The target, a PH domain-containing protein: MLTKEEKAWVKKLQKVLDECPSERLGFFTIGDPDVSIYDKTNEVDFDATVDLPVSIYEHDAELGSIRFPSNVHSVSG

The starting antibody Fv: VH: QVQLVQSGAEVKKPGASVKVSCKASGYTSTYGRINWMRQAPGQGLEWMGWIKPRYGKTTYADKFQGRVTFTLDTSISTAYMELSRLRSDDTAVYYCAREDFDPRTGARLIAIWGQGTLVTVSS VL: DVVMTQSPLSLPVTLGQPASISCRSSQSLDVFVVTVYLHWYLQKPGQSPQLLIYLASKRFSGVPDRFSGSGSGTDFTLKISRVEAEDVGVYYCMQDFLHRPTFGQGTKLEIK

This is the structural model for those sequences.
């Protein structure tokens, strides 16, 4: 059960995420605290036969990353 | 384990062109930009651009746009830098450097450098 | 392009003493606070540059722990806790934010 302080923090985070100024931002993670941000404007042109990080690299689509306070574990999907 | 071996020193006259080769030995991936830098005598490092090995996409620093061309011959694991319309201030050591790219994670780092190629431009 | 400014440009140091080199970027290198695309290289006399520190603070493989990097935003520092004779050469900071690398002017470290 989230504490009162944790609930408040999660609500603030969700509000900031809802305010994302652009639909072109894509996100991925590899199970560490860092969530990578990329430009998905042309992701229809990405080569489906390679992993997403390769496509991002080949299209110069890397934009940066943000760090969560702990690991963001990935699951297949 | 990966080494980059560049072609030998060259002496050129103003107005000529030069083509420097950069051969990779050891294990190399089909990813990772090959960067080109130069260093004039007694001066700092200057980035010239890169070429991606997989599809040959290039980016050139503005200063060299129109004078420099990067190419690849993947059959012999060799990259080339050609600089045209040489002038005396192009006298420099030219380096290739390979970006180490992890295709699983997207991590990238410029760690492996060639030994350098001295190009002297004199009348 | 991002301009990188190093100071000092010449650094005479007594063996065994600490050394500190500053690097300032013309733009913030923090995209969202986390990833700092700032690296440090050493070019020993007659050699190619070799990577020392990457992402502002991480030591590259084989680099002695007397080398450390720090900084964020526009201000970065390379420190050597005790200078050794093998540390002689020219130190460069380099940024590769947005994949267009630019280098500082270099700092020549000498033993006095």
């Amino acid at each position: 059960m989230l504490t009162k302080e944790e609930k408040a923090w999660v609500k603030k985070l969700q509000k900031v995420l809802d305010e994302c100024p652009s639909e072109r931002l894509g996100f991925f993670t590899i199970g560490d605290p860092d969530v990578s941000i990329y430009d998905k404007t042309n992701e229809v042109d990405f080569d489906a036969t390679v992993d997403l990080p390769v496509s991002i690299y080949e299209h110069d689509a890397e934009l940066g990353s943000i760090r969560f306070p702990s690991n963001v574990h990935s699951v297949s999907g | 384990q990966v080494q980059l071996v560049q072609s030998g020193a060259e002496v050129k006259k103003p107005g000529a062109s030069v083509k420097v080769s950069c051969k990779a030995s050891g294990y190399t991936s089909t990813y990772g930009r090959i960067n080109w830098m130069r260093q004039a005598p007694g001066q700092g490092l200057e980035w010239m651009g890169w070429i991606k090995p997989r599809y040959g996409k290039t980016t050139y620093a503005d200063k060299f746009q129109g004078r420099v061309t990067f190419t690849l011959d993947t059959s012999i694991s060799t990259a080339y830098m050609e600089l045209s319309r040489l002038r005396s201030d192009d006298t420099a050591v030219y380096y290739c450097a390979r970006e180490d790219f992890d295709p699983r994670t997207g991590a990238r780092l410029i760690a492996i450098w060639g030994q350098g190629t001295l190009v002297t431009v004199s009348s | 392009d991002v301009v990188m400014t190093q100071s000092p440009l010449s650094l005479p140091v007594t063996l065994g003493q600490p050394a500190s080199i500053s690097c300032r970027s013309s733009q913030s290198l923090d995209v969202f606070v986390v990833t700092v695309y700032l690296h440090w290289y050493l070019q020993k006399p007659g050699q190619s540059p070799q990577l020392l520190i990457y992402l502002a603070s991480k030591r590259f493989s084989g680099v002695p722990d007397r080398f450390s990097g720090s900084g964020s935003g526009t201000d970065f520092t390379l420190k050597i806790s005790r200078v050794e004779a093998e540390d002689v050469g020219v130190y460069y900071c380099m940024q590769d934010f947005l994949h267009r690398p630019t280098f500082g002017q270099g700092t020549k470290l000498e033993i006095k």

The site combines a helical segment bearing P53, V54, Y57 and E58, acidic loop residues D47, D60 and E62, and strands carrying F28, I30, D34 and G64 to R67. Antibody residues are always marked heavy or light, and unmarked residues belong to the target. Numbering is sequential along each chain. All structures and binding effects here are computed predictions, not measurements. Each candidate is built on and compared with the template, the best design so far, initially the starting Fv.

Candidate 1, light V34->T with light T35->K, scores level with the template. The new threonine keeps valine's packing against I66 and R67 and adds hydrogen bonds to D34 and S65, while the lysine gives up the old threonine's bond to S65. Gain and loss may cancel, and neither mutation is kept.

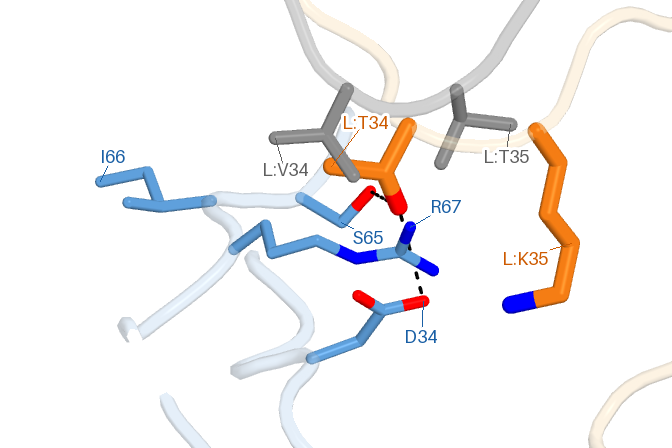
Light V34->T and light T35->K beside D34, S65, I66 and R67, with old side chains gray, new ones orange and target residues blue. Each close-up shows one of several predicted models, with close polar atoms joined by dashes; the text counts only contacts that most of the models share.

Candidate 2 combines heavy F101->M, heavy T105->V, heavy R108->K and light V31->F, and its predicted affinity is lower. The original residues contact I30, V54, Y57, E62 and G64. Losing the aromatic ring against Y57 may matter, but the mutant cannot be placed reliably, so its contacts are unknown.

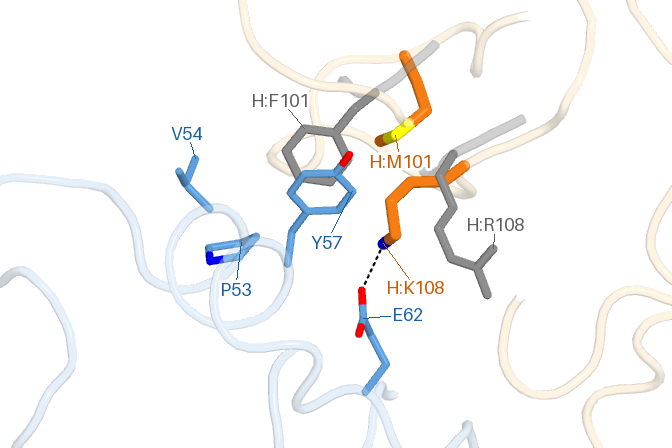
Heavy R108->K and heavy F101->M with P53, V54, Y57 and E62.

Candidate 3, with heavy R33->Y, heavy R54->K, heavy Y55->N and heavy T105->I, scores far below the template. The replaced arginines form salt bridges with D60 and D47, the tyrosine lies against E58, and the threonine against I30. Disrupted charge pairing is a plausible cause, though the new binding geometry is too uncertain to check.

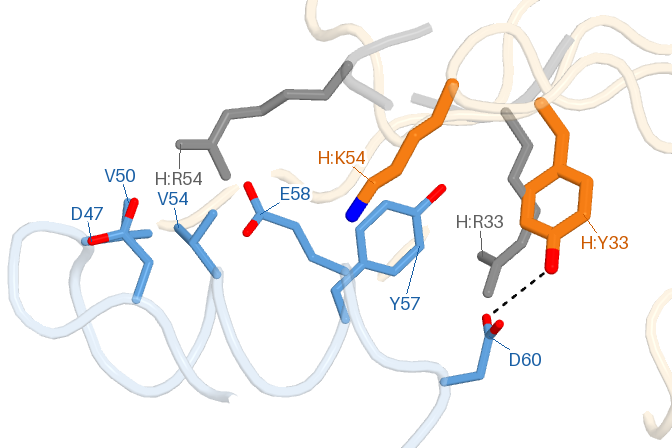
Heavy R33->Y and heavy R54->K with D47, Y57, E58 and D60.

Candidate 4 carries heavy Y55->K, heavy R108->K, light V34->T and light T35->K, and is expected to be a stronger binder. Heavy K55 trades packing on E58 for a glancing approach to D47, while heavy R54 gains a salt bridge to E58. Heavy K108 stays against Y57 but here lacks arginine's bridge to E62. Light T34 again takes over the bond to S65. Since the light pair alone makes no difference, the heavy mutations probably contribute, perhaps by adding positive charge near the acidic residues. This becomes the template.

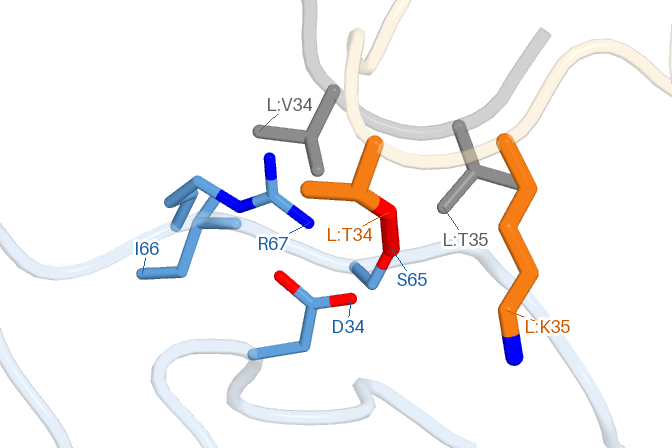
Light V34->T and light T35->K near D34, S65, I66 and R67.

Candidate 5, heavy K52->N with light A56->I, leaves predicted affinity about the same. Asparagine still rests against E58 but loses lysine's hydrogen bond to that backbone and its salt bridge to D60. A new bridge from heavy K55 to D47 may compensate. Light position 56 has no lasting contact either way, and the template stands.

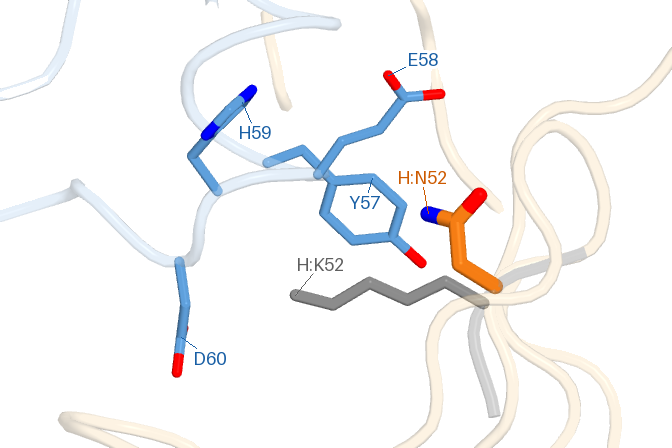
Heavy K52->N beside Y57, E58, H59 and D60.

Candidate 6 introduces heavy F101->L, heavy P103->T, light Y37->Q and light L98->Q, and greatly underperforms in silico. Leucine keeps phenylalanine's contact with Y57 but not V54, which heavy T103 now meets. Both light positions let go of E62, losing a hydrogen bond and packing. Thinner coverage of the helix and of E62 could each contribute.

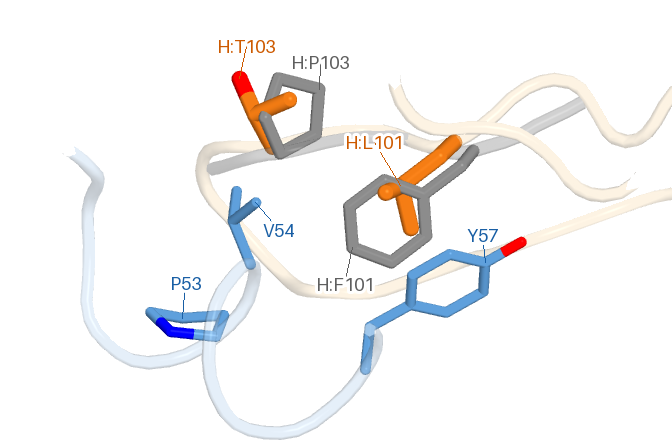
Heavy F101->L and heavy P103->T beside P53, V54 and Y57.

Candidate 7, heavy Y31->E with heavy R33->K, is expected to reduce affinity sharply. Glutamate loses tyrosine's packing on V54 and brings negative charge toward an acidic surface. Lysine preserves the D60 salt bridge and the backbone hydrogen bond to Y57, but not arginine's packing on that tyrosine, so charge alone may not suffice here.

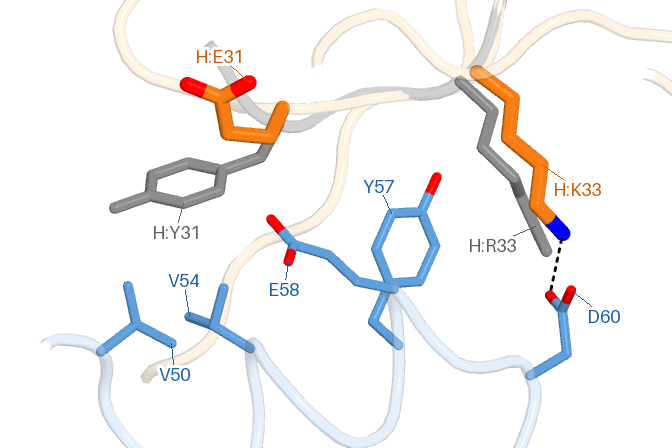
Heavy R33->K and heavy Y31->E near V54, Y57, E58 and D60.

Candidate 8 brings heavy K52->N, heavy G106->L, heavy A111->E and light L98->H, and outperforms the template in silico. Where glycine only grazes P53, leucine settles against F28, I30 and P53. Heavy N52 again gives up the D60 bridge as heavy K55 pairs with D47. Light H98 loses contact with E62, and heavy E111 makes no lasting contact. Burial of the hydrophobic patch is the likeliest explanation, although the leucine is not tested alone. All four mutations carry forward.

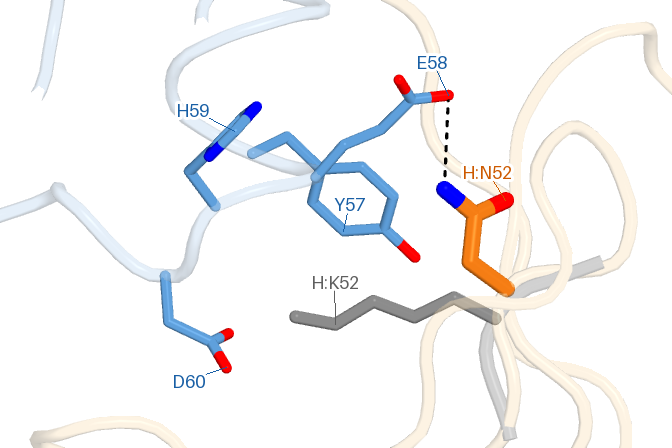
Heavy K52->N with Y57, E58, H59 and D60.

With heavy R33->S and heavy F101->V, candidate 9 is expected to be a much weaker binder. Serine hydrogen-bonds to Y57 but loses arginine's packing there and its bridge to D60. Valine reaches Y57 but no longer P53 or V54. Both shorter side chains probably leave the helix poorly enclosed.

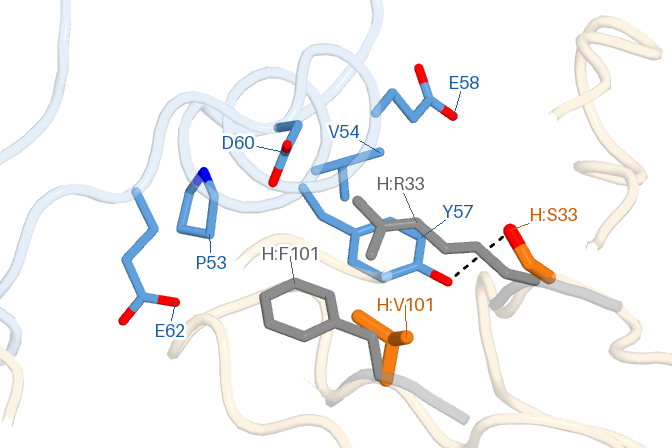
Heavy R33->S and heavy F101->V near P53, V54, Y57 and D60.

Candidate 10, comprising heavy R54->S, heavy E99->Q, heavy K108->T and light F32->L, scores below the template. Serine offers a hydrogen bond to E58 in place of salt bridges to D47 and E58. Threonine drops the E62 bridge that heavy K108 makes in this template. Heavy Q99 still bonds to Y57, and light L32 retains the backbone bond to S65, which points toward lost charge pairing as the cause.

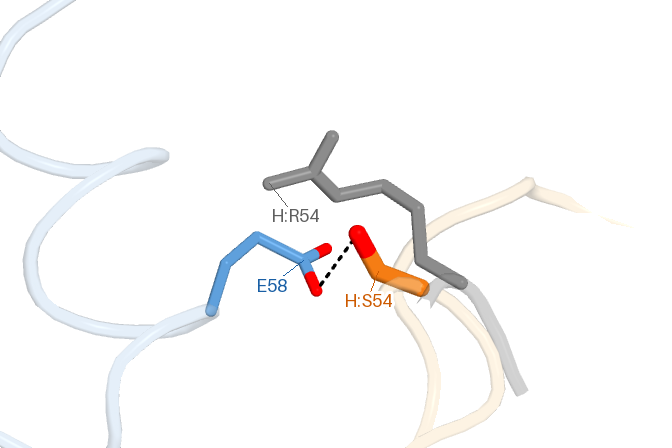
Heavy R54->S beside E58, with the old binder superimposed on the new pose.

In candidate 11, heavy K55->H, heavy E99->V, light F32->L and light T34->Q together lower predicted affinity. Histidine loses the D47 bridge, and valine cannot supply the hydrogen bond to Y57. Light L32 exchanges its backbone bond to S65 for packing on I37 and G64, while light Q34 retains only the R67 contact. Polar interactions disappear at every mutated position, so none can be singled out.

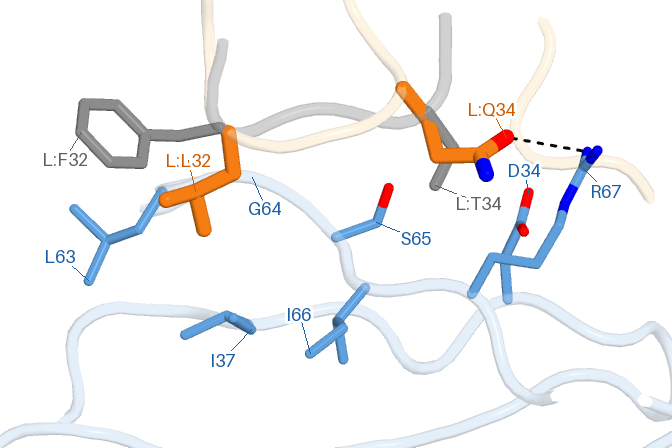
Light T34->Q and light F32->L near D34, I37, G64, S65 and R67.

Candidate 12 has heavy N52->K, heavy R104->H, heavy K108->R and light H99->N, and underperforms in silico. Heavy K52 recovers its bonds to D60 and the E58 backbone, but heavy K55 releases D47, and light N99 largely withdraws from D60. Contacts at the other two mutated positions are unchanged. This mixed exchange does not clearly explain the decline.

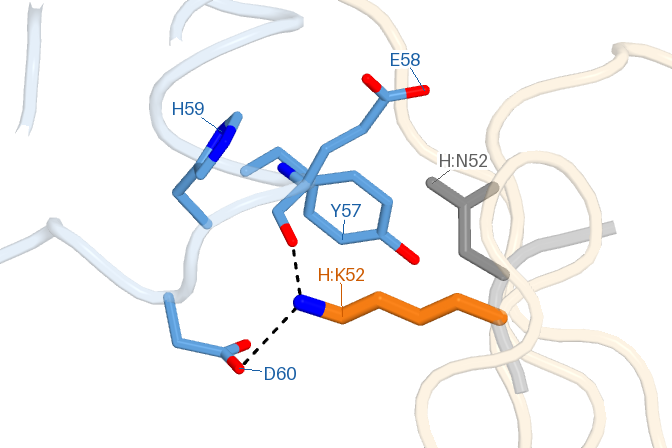
Heavy N52->K beside Y57, E58, H59 and D60.

For candidate 13, with heavy R54->E, heavy L106->F, light F32->Y and light H99->F, predicted affinity is far lower. Glutamate sits close to arginine's former partners D47 and E58, probably turning attraction into repulsion. Heavy F106 still covers F28 and P53 but shifts from I30 toward I56 and E62. The light mutations also lose the backbone bond to S65 and the packing on D60.

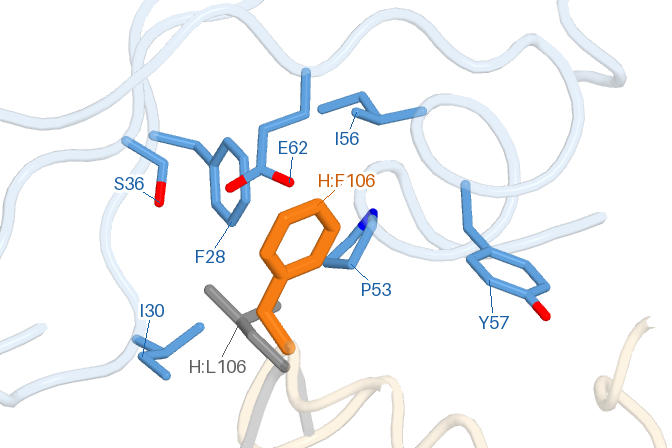
Heavy L106->F among F28, I30, P53, I56 and E62.

Candidate 14 joins heavy W50->H, heavy N52->R, heavy K108->R and light T34->Q, and scores on a par with the template. Histidine loses tryptophan's packing on D60, while heavy R52 bridges to D60 and bonds to the E58 backbone. Light Q34 keeps hydrogen bonding to S65 but not D34, and heavy R108 lacks the E62 bridge. These trades may balance, and none is adopted.

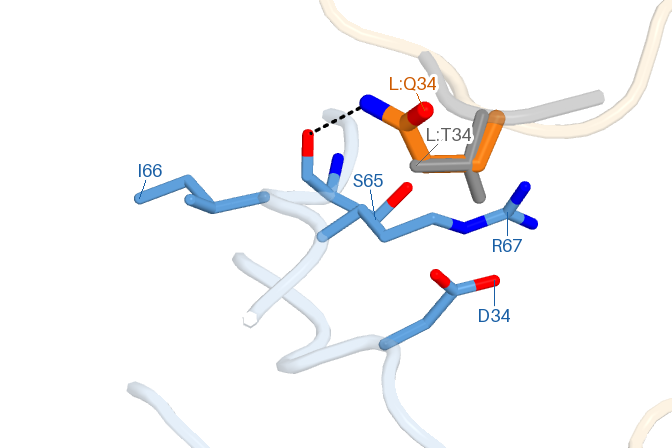
Light T34->Q beside D34, S65, I66 and R67.

Candidate 15, heavy P53->I with light V31->E, is expected to enhance affinity. Neither position holds a lasting target contact before or after. Heavy R54 gains packing on V50, while light V33 leaves G64. Replacing proline might let the heavy CDR2 loop adjust, but the contacts do not establish a cause. Both mutations are kept.

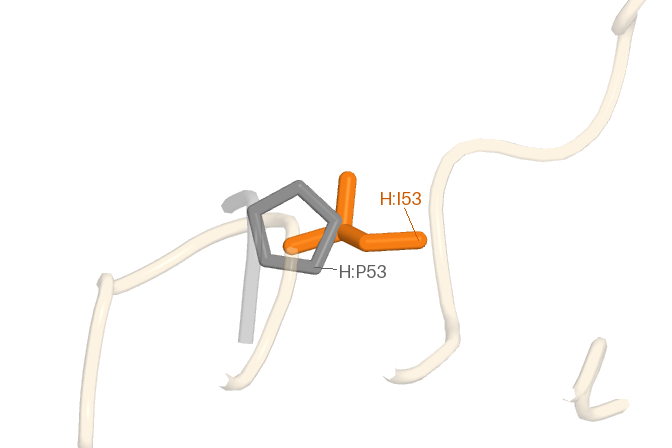
Heavy P53->I, with no target residue close enough to draw.

Candidate 15 is the best design overall and scores far above the starting Fv, with moderate confidence in its modelled interface. Its sequence: VH: QVQLVQSGAEVKKPGASVKVSCKASGYTSTYGRINWMRQAPGQGLEWMGWINIRKGKTTYADKFQGRVTFTLDTSISTAYMELSRLRSDDTAVYYCAREDFDPRTLAKLIEIWGQGTLVTVSS VL: DVVMTQSPLSLPVTLGQPASISCRSSQSLDEFVTKVYLHWYLQKPGQSPQLLIYLASKRFSGVPDRFSGSGSGTDFTLKISRVEAEDVGVYYCMQDFHHRPTFGQGTKLEIK

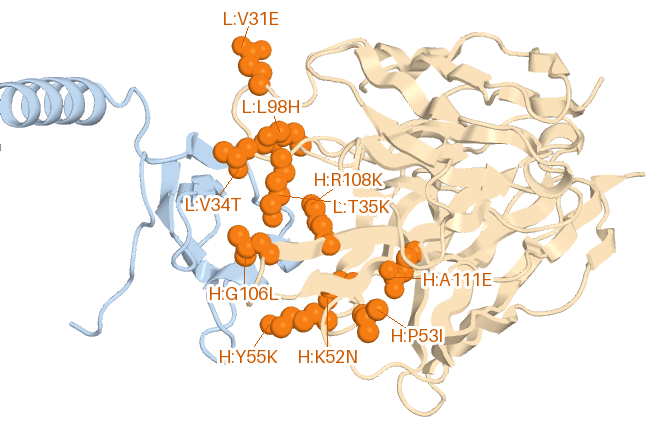
The final complex, with the target pale blue, the binder pale orange and side chains differing from the start as orange spheres.

The predictions favor a binder that encloses target Y57 with a long cationic side chain at heavy R33, an aromatic ring at heavy F101 and a hydrogen-bond acceptor at heavy E99. Around this core they favor positive charge facing the acids: heavy R33 toward D60, heavy R54 toward D47 and E58, heavy K55 toward D47, and heavy K108 toward E62. A further bridge from heavy position 52 appears dispensable. Hydrophobic heavy L106 suits the F28, I30 and P53 patch, while small, polar light T34 and the backbone of light F32 hold the strand at S65. Because the mutations come in groups, these preferences remain inferences. On that basis, avoid shortening heavy R33 or heavy F101, stripping away the polar contacts, or placing acidic side chains at heavy positions 31 and 54.